A tyrosine on a β-strand, with a lysine and an arginine nearby, is the landmark of this site on a TonB C-terminal domain-containing protein from Flavobacterium. The starting design is a 64-residue helical minibinder. Every structure and effect described here comes from computational prediction, and none has been confirmed by experiment.

Target sequence: MKKLFFILFLFSISISFGQSTKAEVIVCGCKGDPKYRDENTIYSFGIVDVKPEILGWVKKEQFIKDNFRTPIVNGEKIFGKIYVTFVIEKDGTISNINILRDVGHGTGDEAKRVLENMPRWNPAKIGDKIVRCNYAMPITIP

Starting binder sequence: DNDDFREMLNQFPDDEMDEFMEMFMTGGASSKRRRRNRRRRRRFRRLYREFMRRFEERDEKSDQ

Backbone model:
Amino acid sequence: MKKLFFILFLFSISISFGQSTKAEVIVCGCKGDPKYRDENTIYSFGIVDVKPEILGWVKKEQFIKDNFRTPIVNGEKIFGKIYVTFVIEKDGTISNINILRDVGHGTGDEAKRVLENMPRWNPAKIGDKIVRCNYAMPITIP
Amino acid sequence: DNDDFREMLNQFPDDEMDEFMEMFMTGGASSKRRRRNRRRRRRFRRLYREFMRRFEERDEKSDQ
Repeated sequence: MKKLFFILFLFSISISFGQSTKAEVIVCGCKGDPKYRDENTIYSFGIVDVKPEILGWVKKEQFIKDNFRTPIVNGEKIFGKIYVTFVIEKDGTISNINILRDVGHGTGDEAKRVLENMPRWNPAKIGDKIVRCNYAMPITIP
Repeated sequence: DNDDFREMLNQFPDDEMDEFMEMFMTGGASSKRRRRNRRRRRRFRRLYREFMRRFEERDEKSDQ
């Protein structure tokens, strides 16, 4: 009798524990263990205190426009969006570029090349701490 | 495996793909969307977790 009530009680506690109202923090490279959250953690763009941005006067849209080599197929330009994700590292470099969707004709590889050639970004911060931060954006083929 | 993931995303209309990118930017946090989007949100969250798992695996290999 009492052991059955303990099992039901523990089950109820587990349900309540899973209903935290705060936003989930993305932890990449650190399997959700709090002790791994300091060095290799990749934070989401939405939760960092200082957003990462390309340094100086360079706007990412203009850089892409100036550097993206748009393929011409059958005498016509390729149109569409390329969807990418990447990590902005603590030193402002870009790593872990993933092309989620492209429009074919090598446009994904070209987007990767352009991103690899970007100037450094201002890194993200949480409080005073510089952190790794994920970023995701569409690239509209110019 | 990457081809399967890309093929699934290629079937999304652009507005759903834009929503998925927003979820990526917020770290999988739910938007203040209406209840009728819960099934799509759970699907997107599962896809996001799968992508991040594959992303973490690649990050480890690049250290070698």

That tyrosine is the target's Tyr83. At the outset, binder helix 2 lies across it and the neighboring Thr85 and Ala136, helix 1 meets the target's Leu100 and Arg101, and helix 4 reaches its Asn96 and Arg132. All mutations are in the binder, and each variant is made from and compared with the best design so far.

M21V, in helix 2, is predicted to be neutral. The methionine rests against the target's Tyr83, Val84, Leu100, Ala136 and Met137. Valine loses Val84 and Leu100 as the binder shifts, but keeps the rest, which suggests that a shorter hydrophobic side chain covers the essential surface. The starting design stays in place.

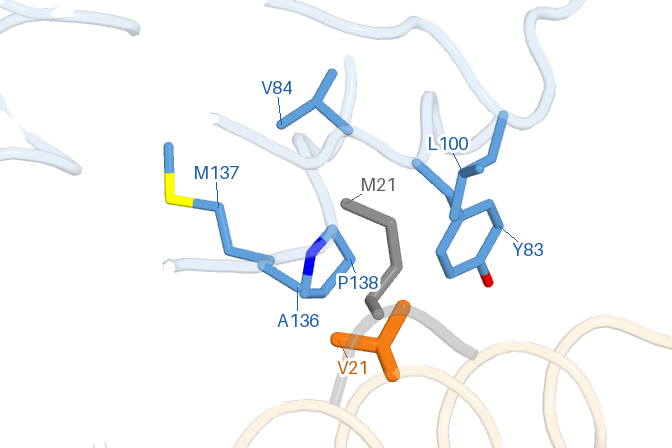
M21V near target Tyr83, Leu100, Ala136 and Met137, with the old side chain in gray, the new one in orange and target residues in blue. Only one of the repeated predictions is pictured each time, with dashes for its possible hydrogen bonds; the text follows the consensus of the predictions, so the two can differ.

F24G, one turn along, is expected to reduce affinity and is dropped. The phenylalanine covers the target's Thr85, Asn134 and Ala136, whereas the glycine variant cannot be placed reliably on the target. Glycine probably leaves this patch bare and may also loosen the helix.

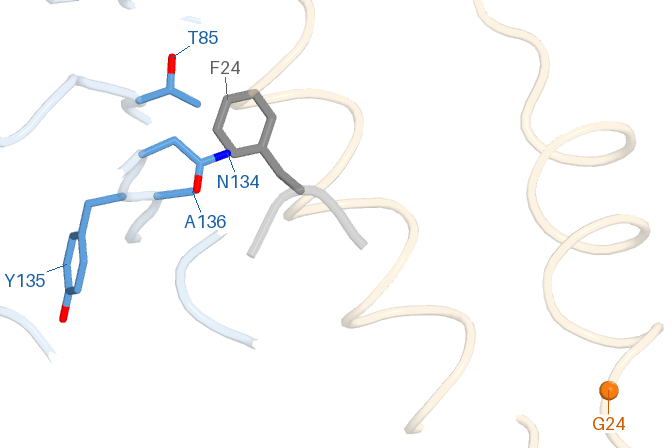
F24G laid onto the earlier design's pose, with target Thr85, Asn134 and Ala136.

Together, D18Q, F55Y and R58H make little computed difference and are not kept. In helix 2, Gln18 gives up the aspartate's hydrogen bond to target Tyr83. In helix 4, Tyr55 retains target Val87 and trades Asn98 for Asn96, donating a hydrogen bond to its backbone, while His58 loses the arginine's faint contacts. Gains and losses may cancel in the shifted pose.

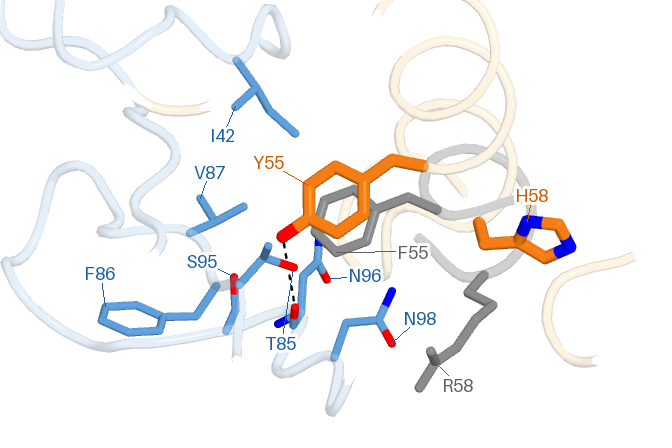
F55Y and R58H beside target Val87, Asn96 and Asn98.

E56T, in helix 4, is expected to leave affinity about the same. The glutamate lies against target Gly29, while threonine only brushes target Ala23 and Ile42. The binder moves and its Asp59 loses a salt bridge to target Arg132, apparently at little net cost. The mutation is set aside.

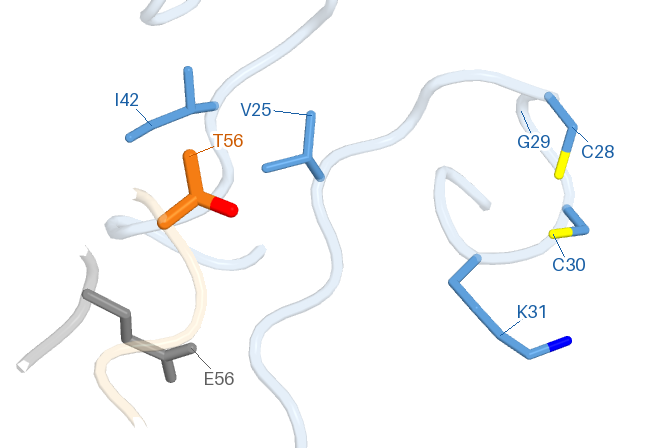
E56T among target Gly29, Lys31 and Ile42.

The combination F5M, R6M and F24M is predicted to be neutral and is not adopted. In helix 1, Met5 loses a light touch on target Leu100, and Met6 leans on that leucine in place of arginine's hydrogen bond to the target's Ile99 backbone. Met24 still covers target Thr85 and Ala136, though not Asn134, hinting that this position can do without an aromatic ring.

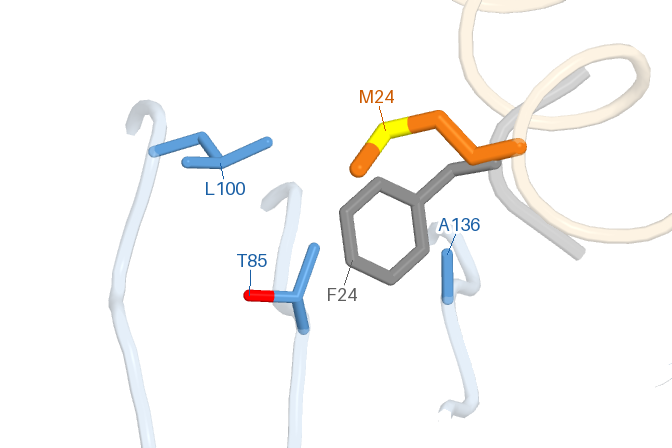
F24M with target Thr85, Leu100 and Ala136, the old binder laid onto the new pose.

A variant with D14E, F55I and D59E outperforms the starting design in silico. In helix 2, position 14 switches its salt bridge from target Arg101 to Lys81. Ile55 sits against target Asn96 instead of Val87 and Asn98. Glu59 preserves the bonds to target Asn96 and Arg132, although it approaches the like-charged target Glu89. As the binder resettles, its Arg6 pairs with target Asp102 and its Tyr48 hydrogen-bonds to target Asn134. No single mutation can be credited, and all three carry forward in the new best design so far.

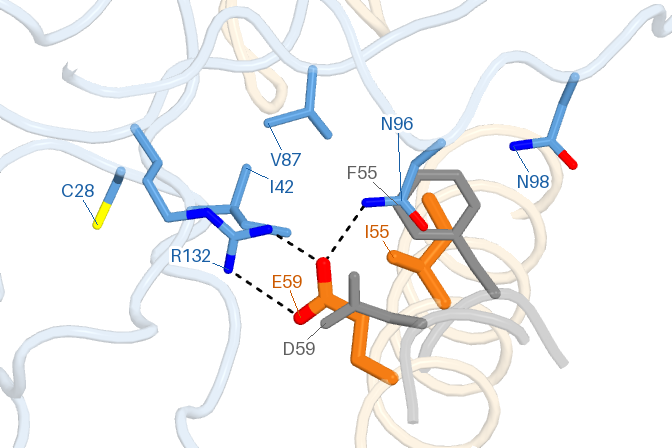
D59E and F55I near target Val87, Asn96, Asn98 and Arg132.

F24Y, F51K and E56R together are computed to be strongly unfavorable and are discarded. Beforehand, Phe24 covers target Thr85, Asn134 and Ala136, Phe51 in helix 4 covers target Thr85, Asn98 and Leu100, and Glu56 has no stable partner. The variant yields no trustworthy pose. Burying a hydroxyl or a lysine's charge where phenylalanines sat could be costly, but the causes cannot be separated.

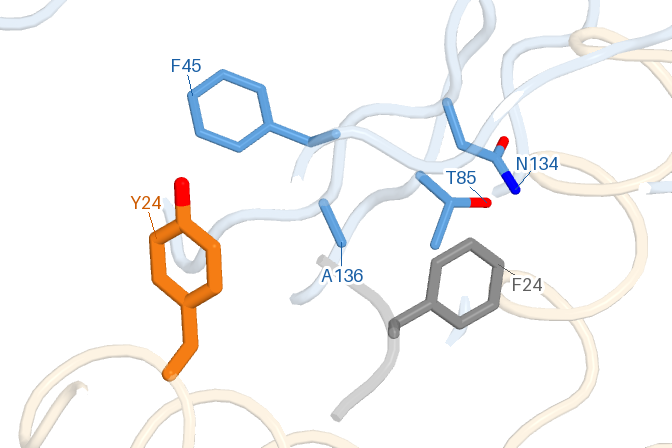
F24Y laid onto the earlier design's pose, with target Phe45, Thr85, Asn134 and Ala136.

A29D, in the loop after helix 2, is predicted to be neutral and is not retained. Neither alanine nor aspartate engages the target consistently here, and the loss of the salt bridge between binder Arg6 and target Asp102 seems to matter little.

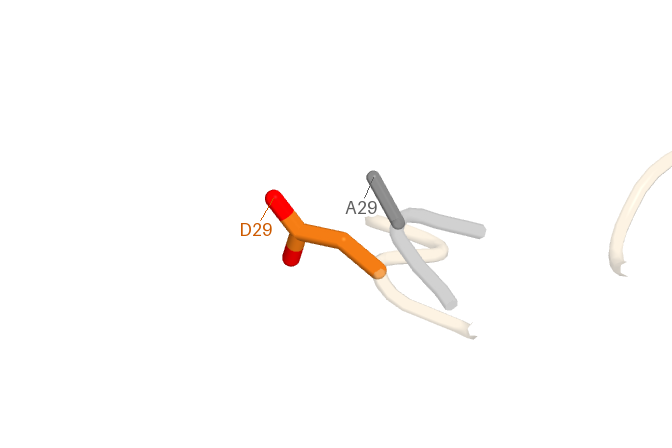
A29D, with no target residue close enough to be drawn.

F24I is expected to enhance affinity greatly, and it becomes part of the best design so far. Isoleucine keeps target Thr85 and Ala136 and lets go of Asn134. Elsewhere, binder Arg58 gains target Asn98 and Glu59 gains target Ile42, while binder Tyr48 loses its hydrogen bond and Phe51 leaves target Asn98 and Leu100. A compact, branched hydrophobe plausibly fits these small target side chains better than a ring, while still supplying the bulk that glycine lacks.

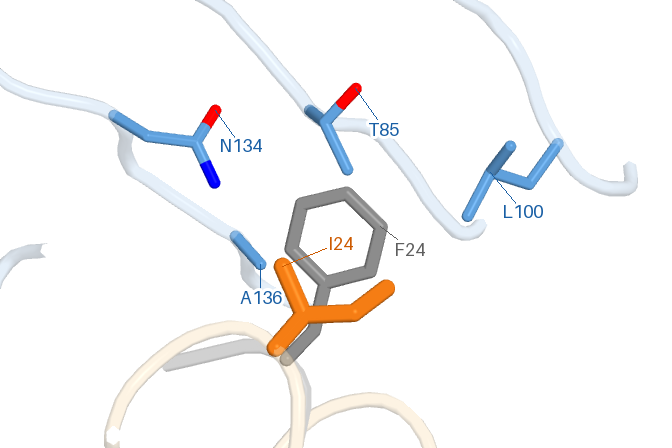
F24I with target Thr85, Leu100, Asn134 and Ala136.

M52I, in helix 4, is predicted to be beneficial and is carried forward. Methionine has no lasting contact with the target, whereas isoleucine grazes target Val27. The binder repositions, and its Asp18 loses the hydrogen bond to target Tyr83. Helix 4 may sit better against this hydrophobic loop, but so faint a contact hardly explains the gain.

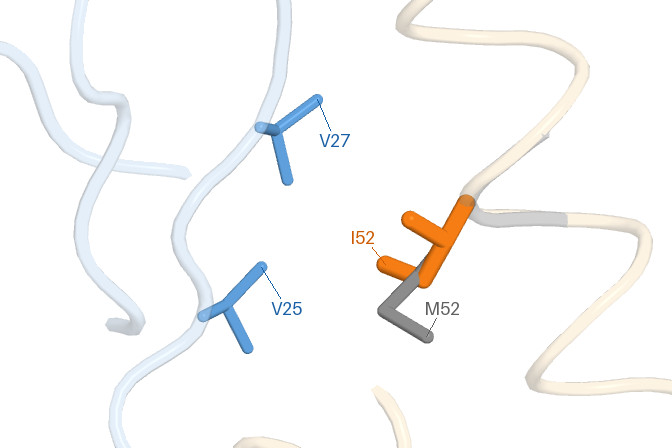
M52I near target Val25 and Val27, the old binder laid onto the new pose.

I55R underperforms badly in silico and is rejected. By now Ile55 nestles against target Val27, and arginine finds no regular partner to replace it. The binder moves, and its Glu14 no longer lies against target Lys81. Since phenylalanine, tyrosine and isoleucine all make contact from position 55, it appears to suit a largely nonpolar side chain better than a long, charged one.

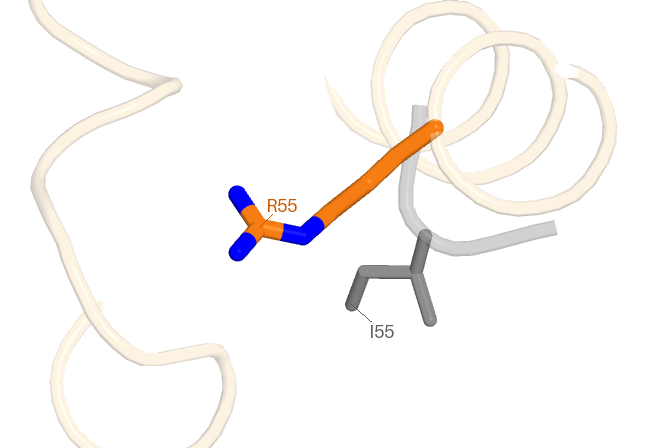
I55R with the old binder laid onto the new pose and no target residue close enough to be drawn.

P13T, in the loop between helices 1 and 2, is expected to help and joins the best design so far. Proline makes no persistent contact, threonine just reaches target Arg101, and binder Met17 comes off target Leu100. These contacts do not account for the result. Threonine may relax the turn or cap the start of helix 2.

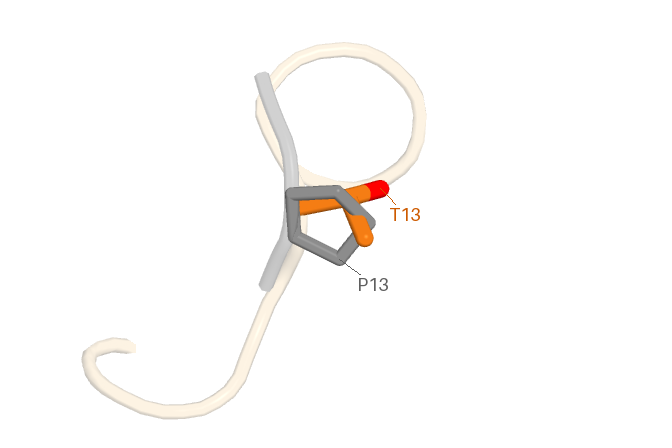
P13T, with no target residue close enough to be drawn.

With R6Q, predicted affinity is essentially unchanged, so the arginine stays. Glutamine hydrogen-bonds to the backbone of target Leu100 instead of Ile99, and binder Asp18 loses a salt bridge it has formed with target Lys81. The target's strand seems to accept a neutral donor as readily as a charged one.

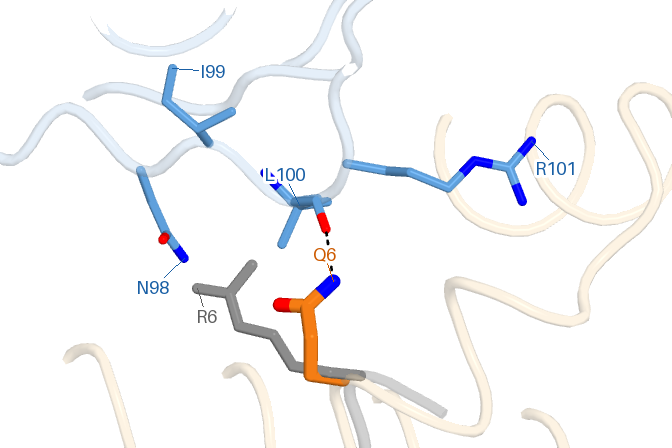
R6Q beside target Asn98, Ile99, Leu100 and Arg101.

N10R, E60A and D63N are jointly computed to be neutral and are left out. In helix 1, Arg10 forms a backbone hydrogen bond with target Arg101, which the asparagine only skims. Near the end of helix 4, Ala60 loses a marginal contact with target Lys31, and Asn63 picks up one with target Thr21. These positions look peripheral.

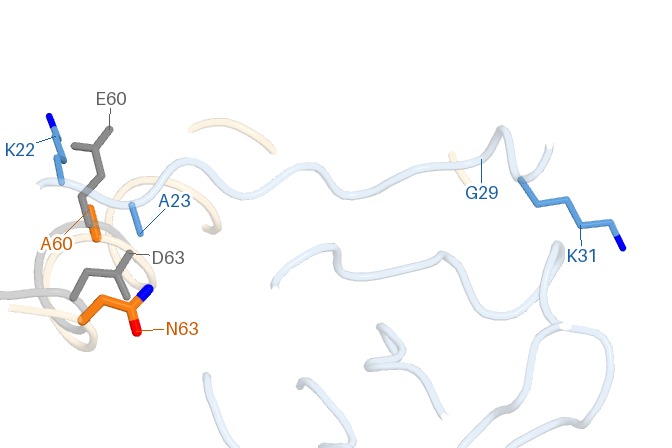
D63N and E60A near target Lys22, Ala23, Gly29 and Lys31.

M21V, tried again in the current background, is predicted to be neutral. Both residues contact target Tyr83, Ala136 and Met137. Binder Asp18 regains its hydrogen bond to that tyrosine while Ile24 slips off target Thr85, possibly an even trade. Methionine remains.

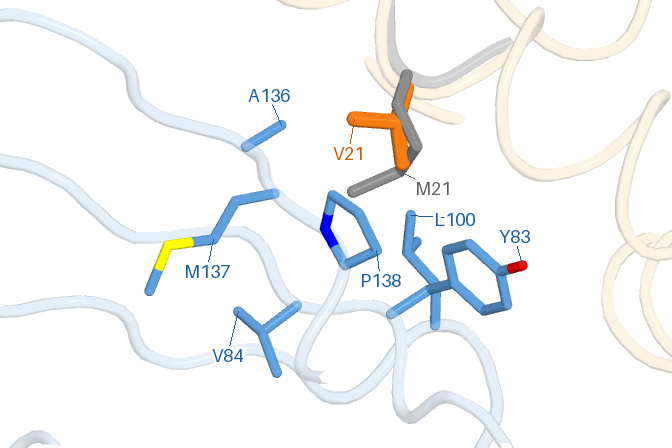
M21V with target Tyr83, Ala136, Met137 and Pro138.

A29D also returns, and this time it is expected to hurt and is dropped. Ala29 now lightly touches target Ala23. Aspartate brushes target Lys22 instead, and the salt bridge from binder Asp18 to target Lys81 disappears. The loop's closer approach may make a charge harder to accommodate than before, though these weak contacts give no firm explanation.

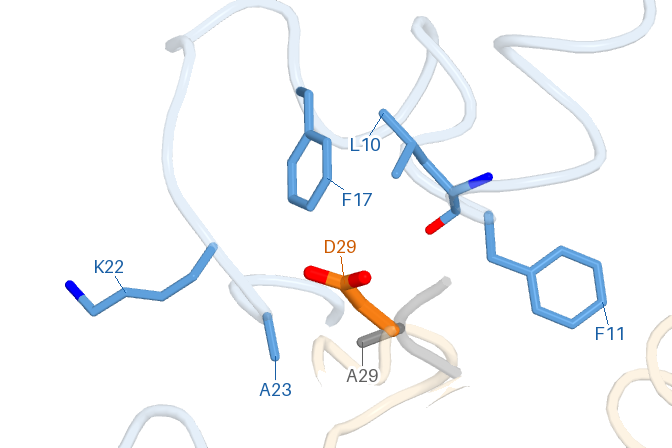
A29D near target Phe17, Lys22 and Ala23, the old binder laid onto the new pose.

T26Y, at the end of helix 2, is computed to be unfavorable and is not kept. Threonine sits loosely by target Ala23, Ser44 and Gly46, while tyrosine presses against target Phe45 and Gly46. The added contact does not explain the decline, unless the ring crowds a spot where binder Met25 already lies.

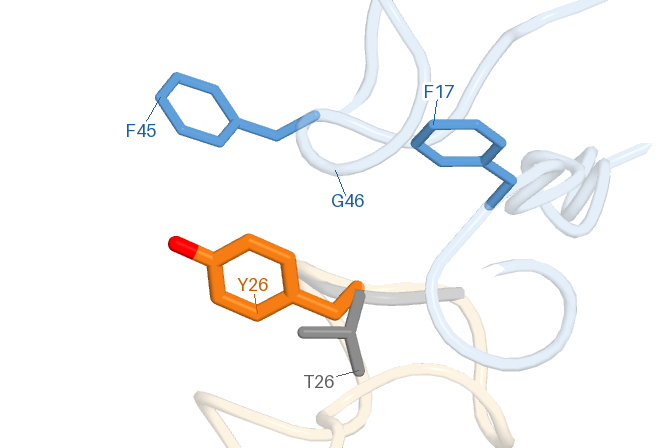
T26Y with target Phe17, Phe45 and Gly46.

M25G, next door, is predicted to be deleterious, so methionine is retained. Its side chain lies against target Phe45, Tyr135 and Ala136, and its backbone hydrogen-bonds to those of target Phe45 and Gly46. Glycine keeps only the bond to Gly46, and the lost hydrophobic burial is the likely cost.

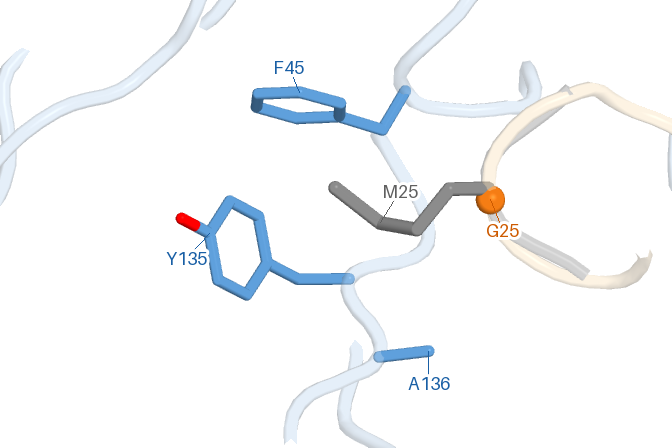
M25G with target Phe45, Tyr135 and Ala136.

The best design overall carries P13T, D14E, F24I, M52I, F55I and D59E. It far outperforms the starting design in silico, and its interface is predicted with confidence.

Final binder sequence: DNDDFREMLNQFTEDEMDEFMEMIMTGGASSKRRRRNRRRRRRFRRLYREFIRRIEEREEKSDQ

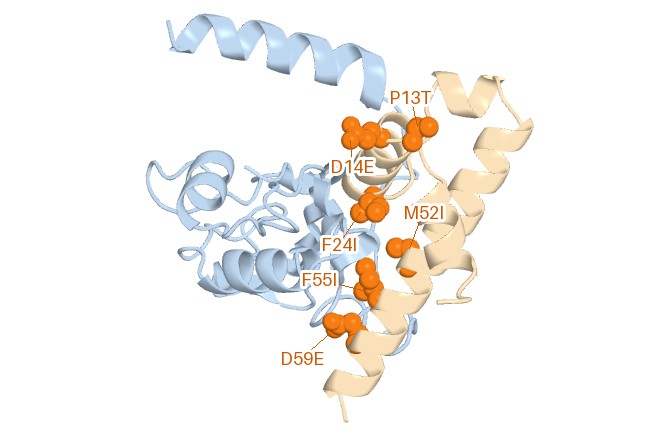
The final complex, with the target in pale blue, the binder in pale orange and side chains that differ from the start as orange spheres.

Against this target, the predictions favor a hydrophobic face on binder helix 2: isoleucine at 24 over target Thr85 and Ala136, methionine at 25 against target Phe45 and Tyr135, and methionine or valine at 21 beside target Tyr83. On helix 4, they favor isoleucines at 52 and 55 against the target's Ile26 and Val27, with Phe51 left on target Thr85. Threonine is preferred to proline at binder position 13.

Polar contacts frame this core. In the final model, binder Asp18 pairs with target Lys81, binder Glu59 bonds to target Asn96 and Arg132, and helix 1 and the loop after it hydrogen-bond to target Ile99 and Arg101. These rim contacts appear more forgiving, since several come and go with little predicted effect. The predictions argue against glycine at binder positions 24 or 25, arginine at 55, tyrosine at 26, aspartate at 29 once that loop nears the target, and the combination of Tyr24, Lys51 and Arg56.